# Side-chain substitutions in an antibody Fv against a MurR/RpiR regulator

The target is a MurR/RpiR family transcriptional regulator from Corynebacterium, possibly just one domain of it. The site is mostly helical, with some loop residues, and mixes hydrophobic and polar side chains.

Target: MTDSAPLSAHITTRMPSLQPIEQRVAQAILEDMDFVLHATADQLAAKVGTSRTSVIRTAKALGYDGYQQLRVALTQEIAQRPTRRRVPIPPTSAA

Starting Fv: VH: EVQLVESGGGLVQPGGSLRLSCAASGFTFSTSFMHWVRQAPGKGLEWVSAILGSLGFTYYADSVKGRFTISRDNSKNTLYLQMNSLRAEDTAVYYCARLGLIEGSDYVYIDVWGQGTLVTVSS VL: DIQMTQSPSSLSASVGDRVTITCQASQDIDNYLNWYQQKPGKAPKLLIYDASKLQTGVPSRFSGSGSGTDFTFTISSLQPEDIATYYCQQQNSEPLTFGQGTKVEIK

Modelled complex:
Amino acid sequence: MTDSAPLSAHITTRMPSLQPIEQRVAQAILEDMDFVLHATADQLAAKVGTSRTSVIRTAKALGYDGYQQLRVALTQEIAQRPTRRRVPIPPTSAA
Amino acid sequence: EVQLVESGGGLVQPGGSLRLSCAASGFTFSTSFMHWVRQAPGKGLEWVSAILGSLGFTYYADSVKGRFTISRDNSKNTLYLQMNSLRAEDTAVYYCARLGLIEGSDYVYIDVWGQGTLVTVSS
Amino acid sequence: DIQMTQSPSSLSASVGDRVTITCQASQDIDNYLNWYQQKPGKAPKLLIYDASKLQTGVPSRFSGSGSGTDFTFTISSLQPEDIATYYCQQQNSEPLTFGQGTKVEIK
Repeated sequence: MTDSAPLSAHITTRMPSLQPIEQRVAQAILEDMDFVLHATADQLAAKVGTSRTSVIRTAKALGYDGYQQLRVALTQEIAQRPTRRRVPIPPTSAA
Repeated sequence: EVQLVESGGGLVQPGGSLRLSCAASGFTFSTSFMHWVRQAPGKGLEWVSAILGSLGFTYYADSVKGRFTISRDNSKNTLYLQMNSLRAEDTAVYYCARLGLIEGSDYVYIDVWGQGTLVTVSS
Repeated sequence: DIQMTQSPSSLSASVGDRVTITCQASQDIDNYLNWYQQKPGKAPKLLIYDASKLQTGVPSRFSGSGSGTDFTFTISSLQPEDIATYYCQQQNSEPLTFGQGTKVEIK
């Protein structure tokens, strides 16, 4: 049980209010959450074709203190899924 | 080489329906942010609808909500606009458009436009 | 929705004249504003993004300025090929709304 909505539900609810570049970043997160679990802000920015600053701004627009806090929320959501063995999450790079 | 080609426009009576198609080529369609923009004869550009990326979040102008449906078929590289309950004010050239990103930045713009397809709603 | 209001709706000027078009947003859009040119019978073409940055291949007689809610587009010396309708468009939030356009003609 979490005190807040799962990240994926939160992103879906917020999508209409995000700026266009934030929507691209948020879509990339929803599209491949396993990638994001292991990606630095720079790596996600490269996947989207945007800047690291845009990734950090997206995390803030979603209500997190930055990309690392967003990844913590993602980790908690994946950890609550039934049945499959979880791959260990590497330490987060600086955002 | 990047192309968007609209089709499916024509003359229709008020209350009728049309389905517009937009064939995309020369780029990765499945993850692209796609838009419909229309222009009534002698009037300005009006944004109609958007479909975001492969996950398919959709948005509509208030003037078309409940009547129009944007969709995509990534296996056919095709964007659609299903237009129902058409009204005279829907008469316009409809453009298929791709929302591009200036690489390495947070700036977007419509970087590819189709040639347009004319929809005329007249009794 | 963010409304974009352009002024004037049309203008007529001589070759060589300085042309100025304004665009006002109904709320703060920072510098997330594009300017497009549409020539008769053609699809629109991007000229200016980020309020003031020239798209590659666009002549330097075109320029843009402003931030927040008030924006200006300028053609420093109007040329015959600049006969077109010009549109501002905000890209701050969906829906990506356009101004109503400014038709530019030669006297």

The structures, and every call on whether binding rises, falls or holds, come from computation rather than measurement. Binder residues are labelled VH or VL and numbered sequentially along each chain. The starting Fv is the first running best.

## VH Gly53His and VH Asp106Gln

This candidate is a far poorer predicted binder, with no reliable pose. In the start, VH Gly53 in CDR-H2 makes a backbone hydrogen bond to target Gln27, while VH Asp106 in CDR-H3 rests on target Ile21 and forms a salt bridge with Arg57. Histidine may crowd the backbone, and neutral glutamine cannot keep the charge pair.

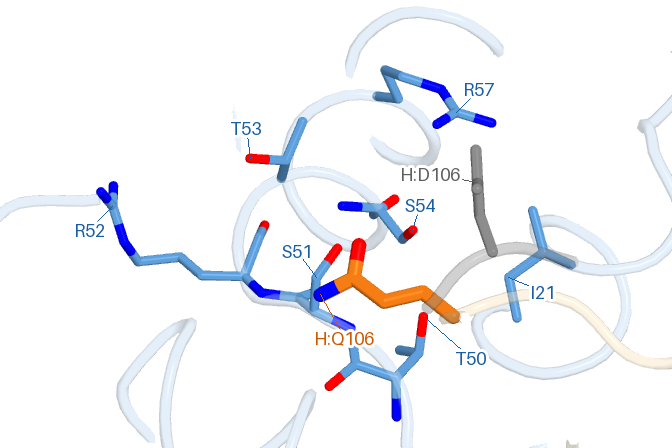
VH Asp106Gln overlaid on the earlier pose near target Ile21 and Arg57, with the old side chain gray, the new one orange and target residues blue. Throughout, dashed lines are the polar contacts of just the one model drawn; the discussion ignores those that don't recur across predictions.

## VH Phe57Val and VL Glu94Gln

The pair gives a better predicted binder and becomes the running best. In CDR-H2, VH Phe57 covers target Thr12, Met15 and Leu30, whereas valine keeps only Met15. Position 94 in CDR-L3 loses its charge but still only grazes target Gln23. These contacts do not explain the gain.

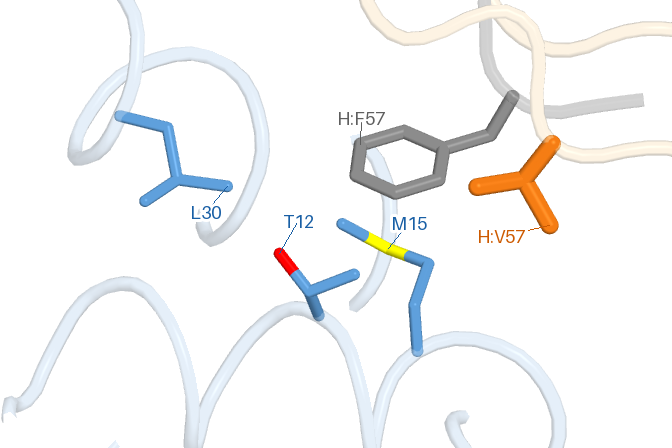
VH Phe57Val beside target Thr12, Met15 and Leu30.

## VL Gln91Val and VL Gln94His

Predicted binding is better, and both substitutions carry forward. VL His94 hydrogen-bonds to target Gln23, which the glutamine hardly reached, while VL 91 stays at the fringe of target Pro20. Histidine's ring nitrogens suit an amide partner, so the new bond is a plausible cause, though not an isolated one.

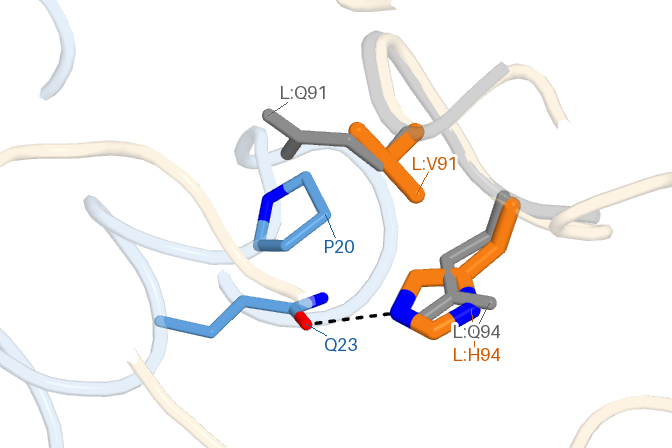
VL Gln94His and VL Gln91Val with target Pro20 and Gln23.

## VH Leu101Ile and VL Val91His

The result is a poorer predicted binder than the running best. VH Leu101 in CDR-H3 spans target Ile21, Arg24, Gly49 and Thr50. Isoleucine, branching nearer the backbone, loses the last two, and a new contact between VH Val108 and target Ile21 apparently does not compensate. VL 91 remains peripheral.

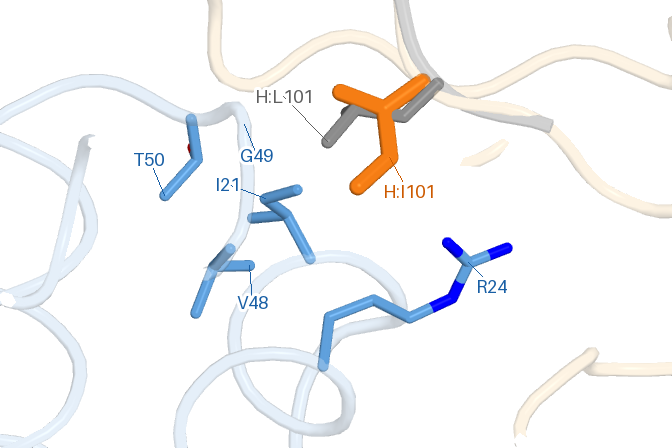
VH Leu101Ile among target Ile21, Arg24, Gly49 and Thr50.

## VH Ser54Tyr and VL Asn92Arg

A better predicted binder emerges and takes over as the running best. VH Tyr54 keeps serine's backbone hydrogen bond to target Gln27 and adds packing against Gln27, Leu30 and Glu31. VL Arg92 gives up asparagine's hydrogen bonds to target Gln19 and only skims Gln19 and Pro20. The added CDR-H2 packing may outweigh that loss.

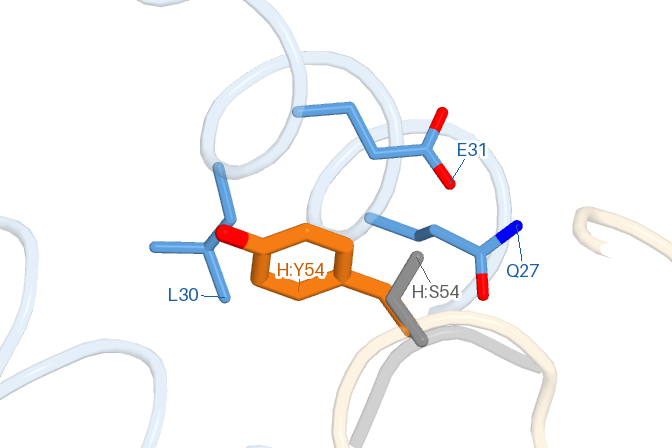
VH Ser54Tyr against target Gln27, Leu30 and Glu31.

## VH Tyr54Leu and VH Ser105Thr

This is a better predicted binder, so both substitutions stay. VH Leu54 keeps all of tyrosine's contacts, suggesting that an aromatic ring is unnecessary here. VH Thr105, like serine, hydrogen-bonds through its backbone to target Thr50. The unchanged contacts leave the improvement unexplained.

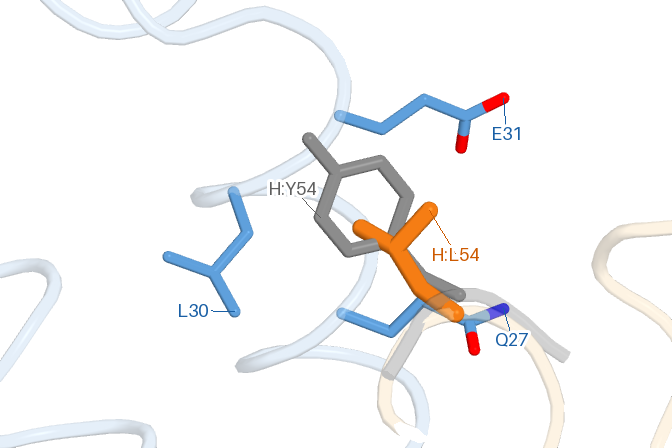
VH Tyr54Leu next to target Gln27, Leu30 and Glu31.

## VH Phe33Leu and VH Asp106Glu

Together these make a much poorer predicted binder. VH Phe33 in CDR-H1 lies across target Gln23, Arg24 and Gln27, but leucine reaches only Arg24. VH Glu106 keeps target Ile21 yet trades the Arg57 salt bridge for a hydrogen bond to Ser51. Here, conserving the charge does not conserve the pairing, perhaps because glutamate is one carbon longer.

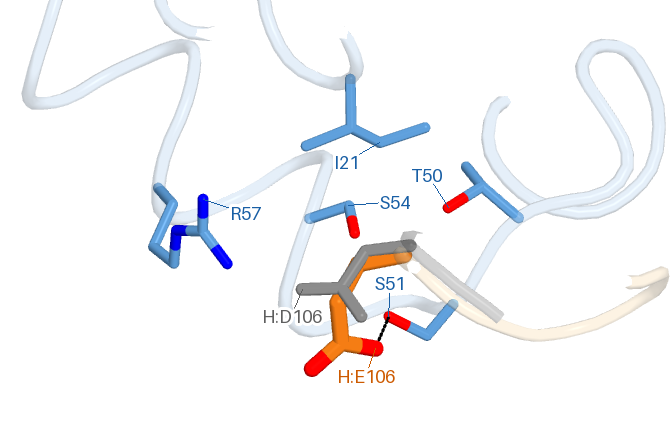
VH Asp106Glu with target Ile21, Ser51 and Arg57.

## VH Leu55Arg and VH Ile102Gln

Predicted binding is far poorer. In the running best, VH Leu55 sits on target Thr12, Met15 and Leu30, and arginine retains only Leu30. A charged group probably suits this largely nonpolar patch badly. VH 102 brushes target Gly49 either way, but neighbouring VH Leu101 loses target Thr50.

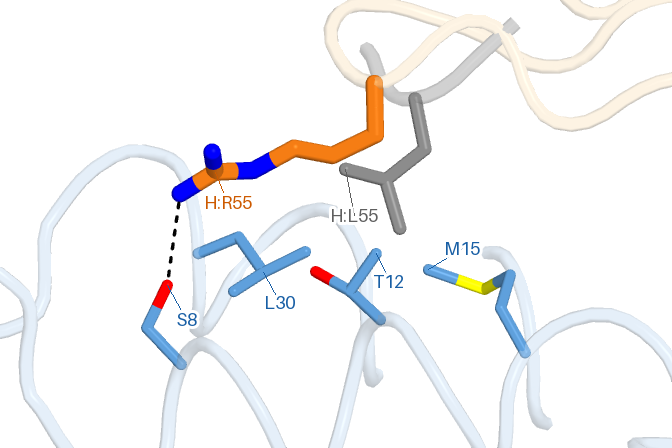
VH Leu55Arg near target Thr12, Met15 and Leu30.

## VH Leu52Tyr and VL Arg92Gly

The candidate is a far poorer predicted binder and cannot be placed confidently. VH Leu52 fits against target Met15 and Gln23, where tyrosine may be too bulky. VL Arg92 has little target contact to lose, although glycine could loosen CDR-L3.

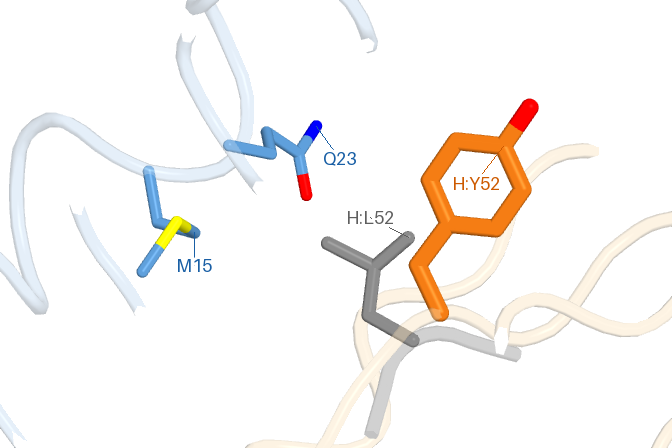
VH Leu52Tyr with target Met15 and Gln23.

## VH Ile102Arg and VH Gly104Leu

These yield a much poorer predicted binder with an uncertain pose. VH Ile102 is marginal to the interface, but VH Gly104 pairs backbone to backbone with target Gly49. Such a close approach may need glycine's small size or flexibility.

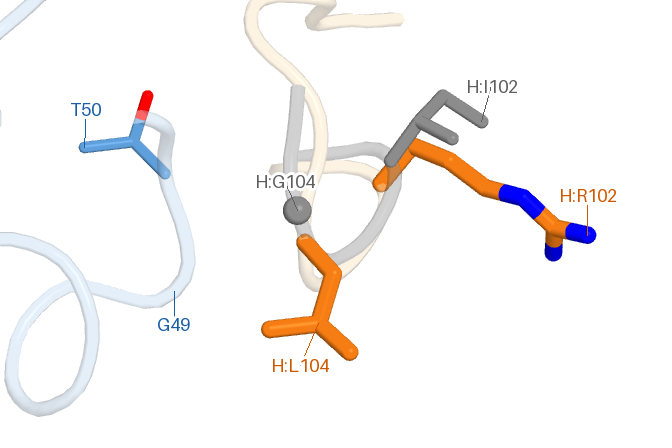
VH Gly104Leu and VH Ile102Arg beside target Gly49 and Thr50.

## VH Leu101Phe and VH Thr105Pro

Against the running best, this is a far poorer predicted binder. VH Phe101 keeps target Ile21 and Arg24 but loses Gly49 and Thr50. VH Pro105, which lacks a backbone NH and restricts the loop, makes no stable contact.

The backbone bonds from VH Leu99 to target Arg24 and VH Gly104 to target Gly49 also vanish, and VH Asp106 leaves target Arg57 for Thr50 and Ser51. CDR-H3 appears to rearrange.

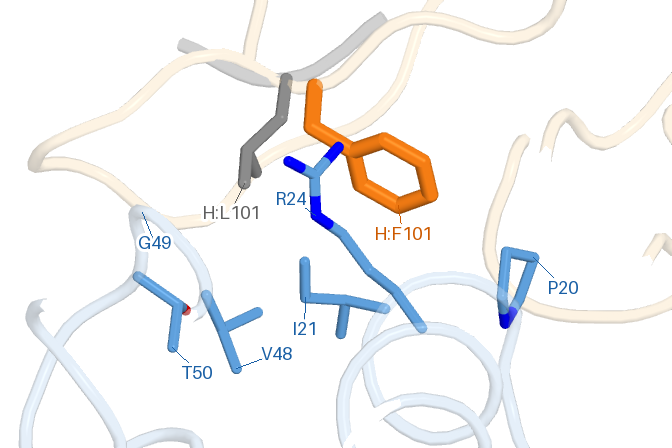
VH Leu101Phe among target Ile21, Arg24, Gly49 and Thr50.

## VH Phe33Ser and VH Asp106Tyr

Predicted binding is much poorer, and no dependable pose is found. Serine is probably too small to replace the VH Phe33 ring, while tyrosine puts a large neutral group where VH Asp106 paired with target Arg57. Either could account for the drop.

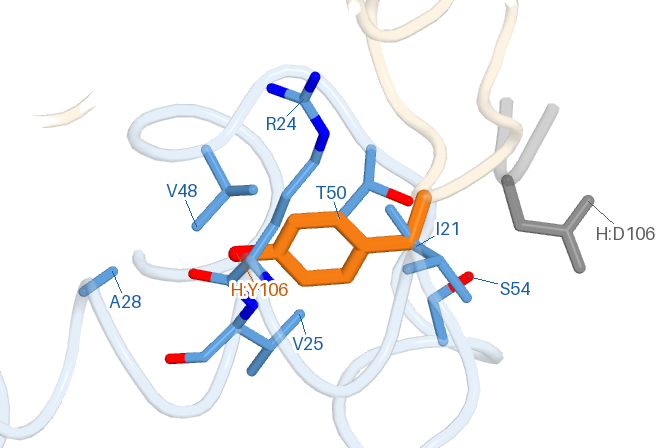
VH Asp106Tyr overlaid on the earlier pose, near target Ile21, Arg24 and Thr50.

## VH Leu52Met and VH Gly104Val

The outcome is a far poorer predicted binder without a trustworthy pose. Methionine stays hydrophobic but changes the shape presented to target Met15 and Gln23. Valine, like leucine earlier, may obstruct the backbone pairing of VH 104 with target Gly49.

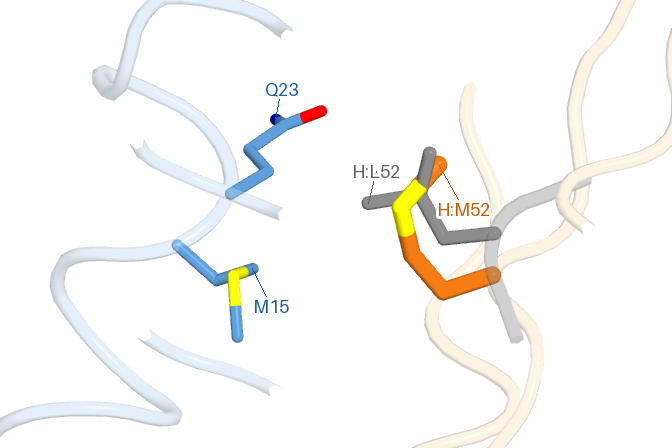
VH Leu52Met beside target Met15 and Gln23.

## VH Phe33Leu and VH Thr105Gln

This combination is a much poorer predicted binder, and its placement is unresolved. Leucine again replaces the ring covering target Gln23, Arg24 and Gln27, casting further suspicion on that substitution. Glutamine could still make the backbone bond to target Thr50 in principle, but its longer side chain may not fit.

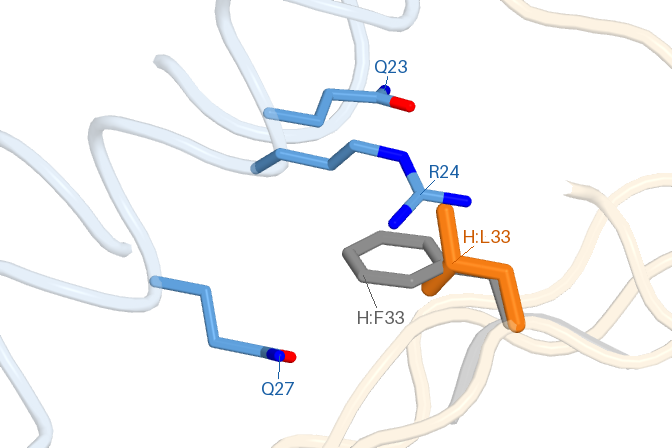
VH Phe33Leu overlaid on the earlier pose with target Gln23, Arg24 and Gln27.

## VH Phe33Ile and VH Leu55Glu

Here the predicted binding is far poorer. VH Ile33 only skirts target Pro20, Arg24 and Gln27. VH Glu55 keeps target Thr12 and Leu30 and hydrogen-bonds to Thr12, but loses Met15. VH Leu54 also lets go of target Gln27, and VH Tyr59 stops packing on target Pro16, so one new polar bond seems poor compensation.

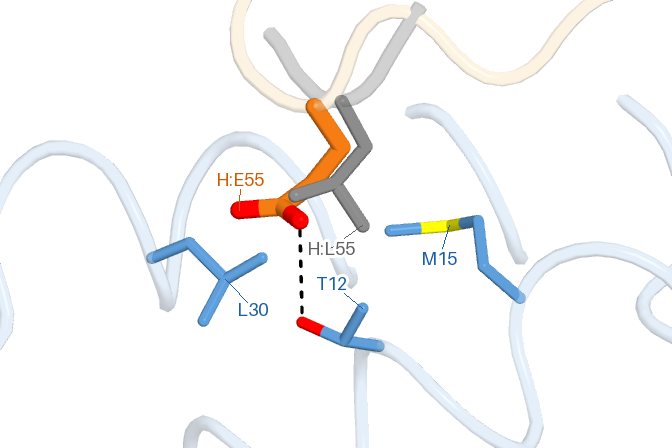
VH Leu55Glu near target Thr12, Met15 and Leu30.

## VH Phe33Ser and VL Arg92Val

The Fv becomes a much poorer predicted binder, lacking a credible pose. Since VL Arg92 only skims target Gln19 and Pro20, removing the well-packed VH Phe33 ring is the likelier cause.

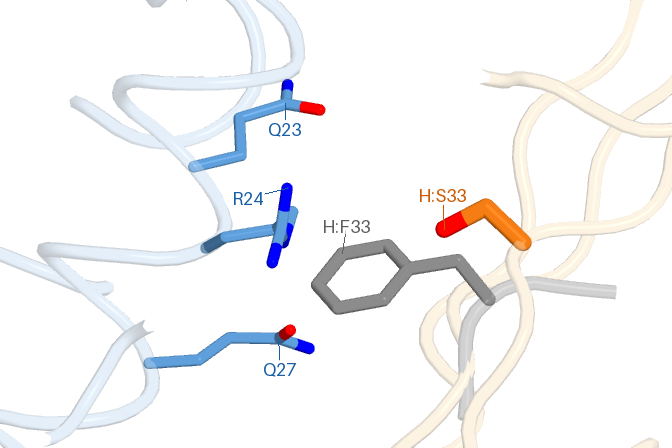
VH Phe33Ser with target Gln23, Arg24 and Gln27.

## VH Leu52Val and VH Gly53Asn

This candidate is a poorer predicted binder. The shorter VH Val52 keeps target Gln23 but loses Met15. VH Asn53 packs against target Met15 and Gln27, where glycine now has only slight contact with Gln27. However, VH Leu54 loses its packing on target Gln27 and Leu30, so asparagine may be displacing its neighbour.

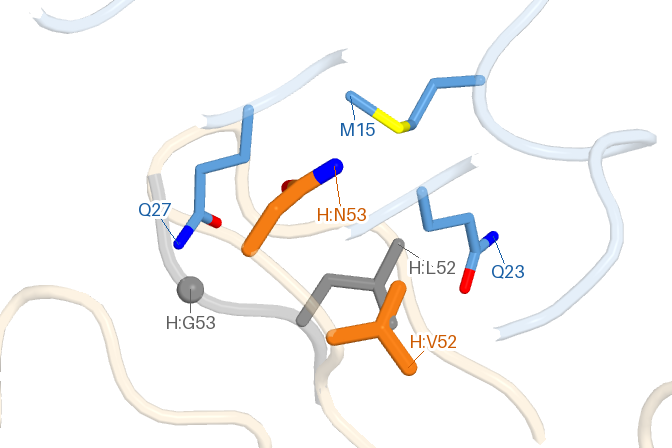
VH Leu52Val and VH Gly53Asn with target Met15, Gln23 and Gln27.

## The overall best

The best design is the candidate that introduced VH Tyr54Leu and VH Ser105Thr. It is a far better predicted binder than the start, with a confidently modelled interface. Relative to the start it carries VH Ser54Leu, Phe57Val and Ser105Thr, plus VL Gln91Val, Asn92Arg and Glu94His.

Its sequence: VH: EVQLVESGGGLVQPGGSLRLSCAASGFTFSTSFMHWVRQAPGKGLEWVSAILGLLGVTYYADSVKGRFTISRDNSKNTLYLQMNSLRAEDTAVYYCARLGLIEGTDYVYIDVWGQGTLVTVSS VL: DIQMTQSPSSLSASVGDRVTITCQASQDIDNYLNWYQQKPGKAPKLLIYDASKLQTGVPSRFSGSGSGTDFTFTISSLQPEDIATYYCQQVRSHPLTFGQGTKVEIK

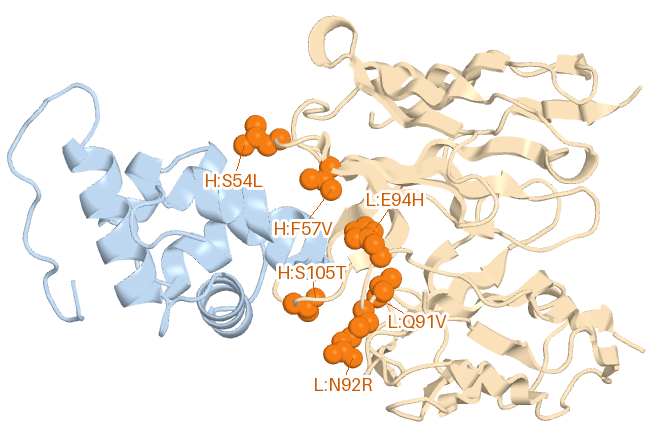
The whole complex, with the target pale blue, the binder pale orange and side chains that differ from the start as orange spheres.

## What this target wants from a binder

Substitutions came in pairs, so these preferences are inferences. On the helical face, the predictions favor an aromatic ring at VH 33 over target Gln23, Arg24 and Gln27. Around target Met15 and Leu30, they favor moderate-sized hydrophobic side chains: leucine at VH 52, 54 and 55 and valine at VH 57, with glycine kept at VH 53.

In CDR-H3, they favor VH Leu101 reaching from target Ile21 to Thr50, VH Gly104 and a small residue such as VH Thr105 making backbone bonds to target Gly49 and Thr50, and VH Asp106 pairing with target Arg57. The light chain adds hydrogen bonds, from VL His94 to target Gln23 and from VL Tyr32, never varied, to target Arg57.

The predictions argue against shrinking VH 33, putting a charge at VH 55, adding side chains at VH 53 or 104, and placing proline or glutamine at VH 105. Even conservative swaps at VH 52, 101 and 106 appear only in poorer predicted binders, suggesting that shape and reach matter as much as chemical class.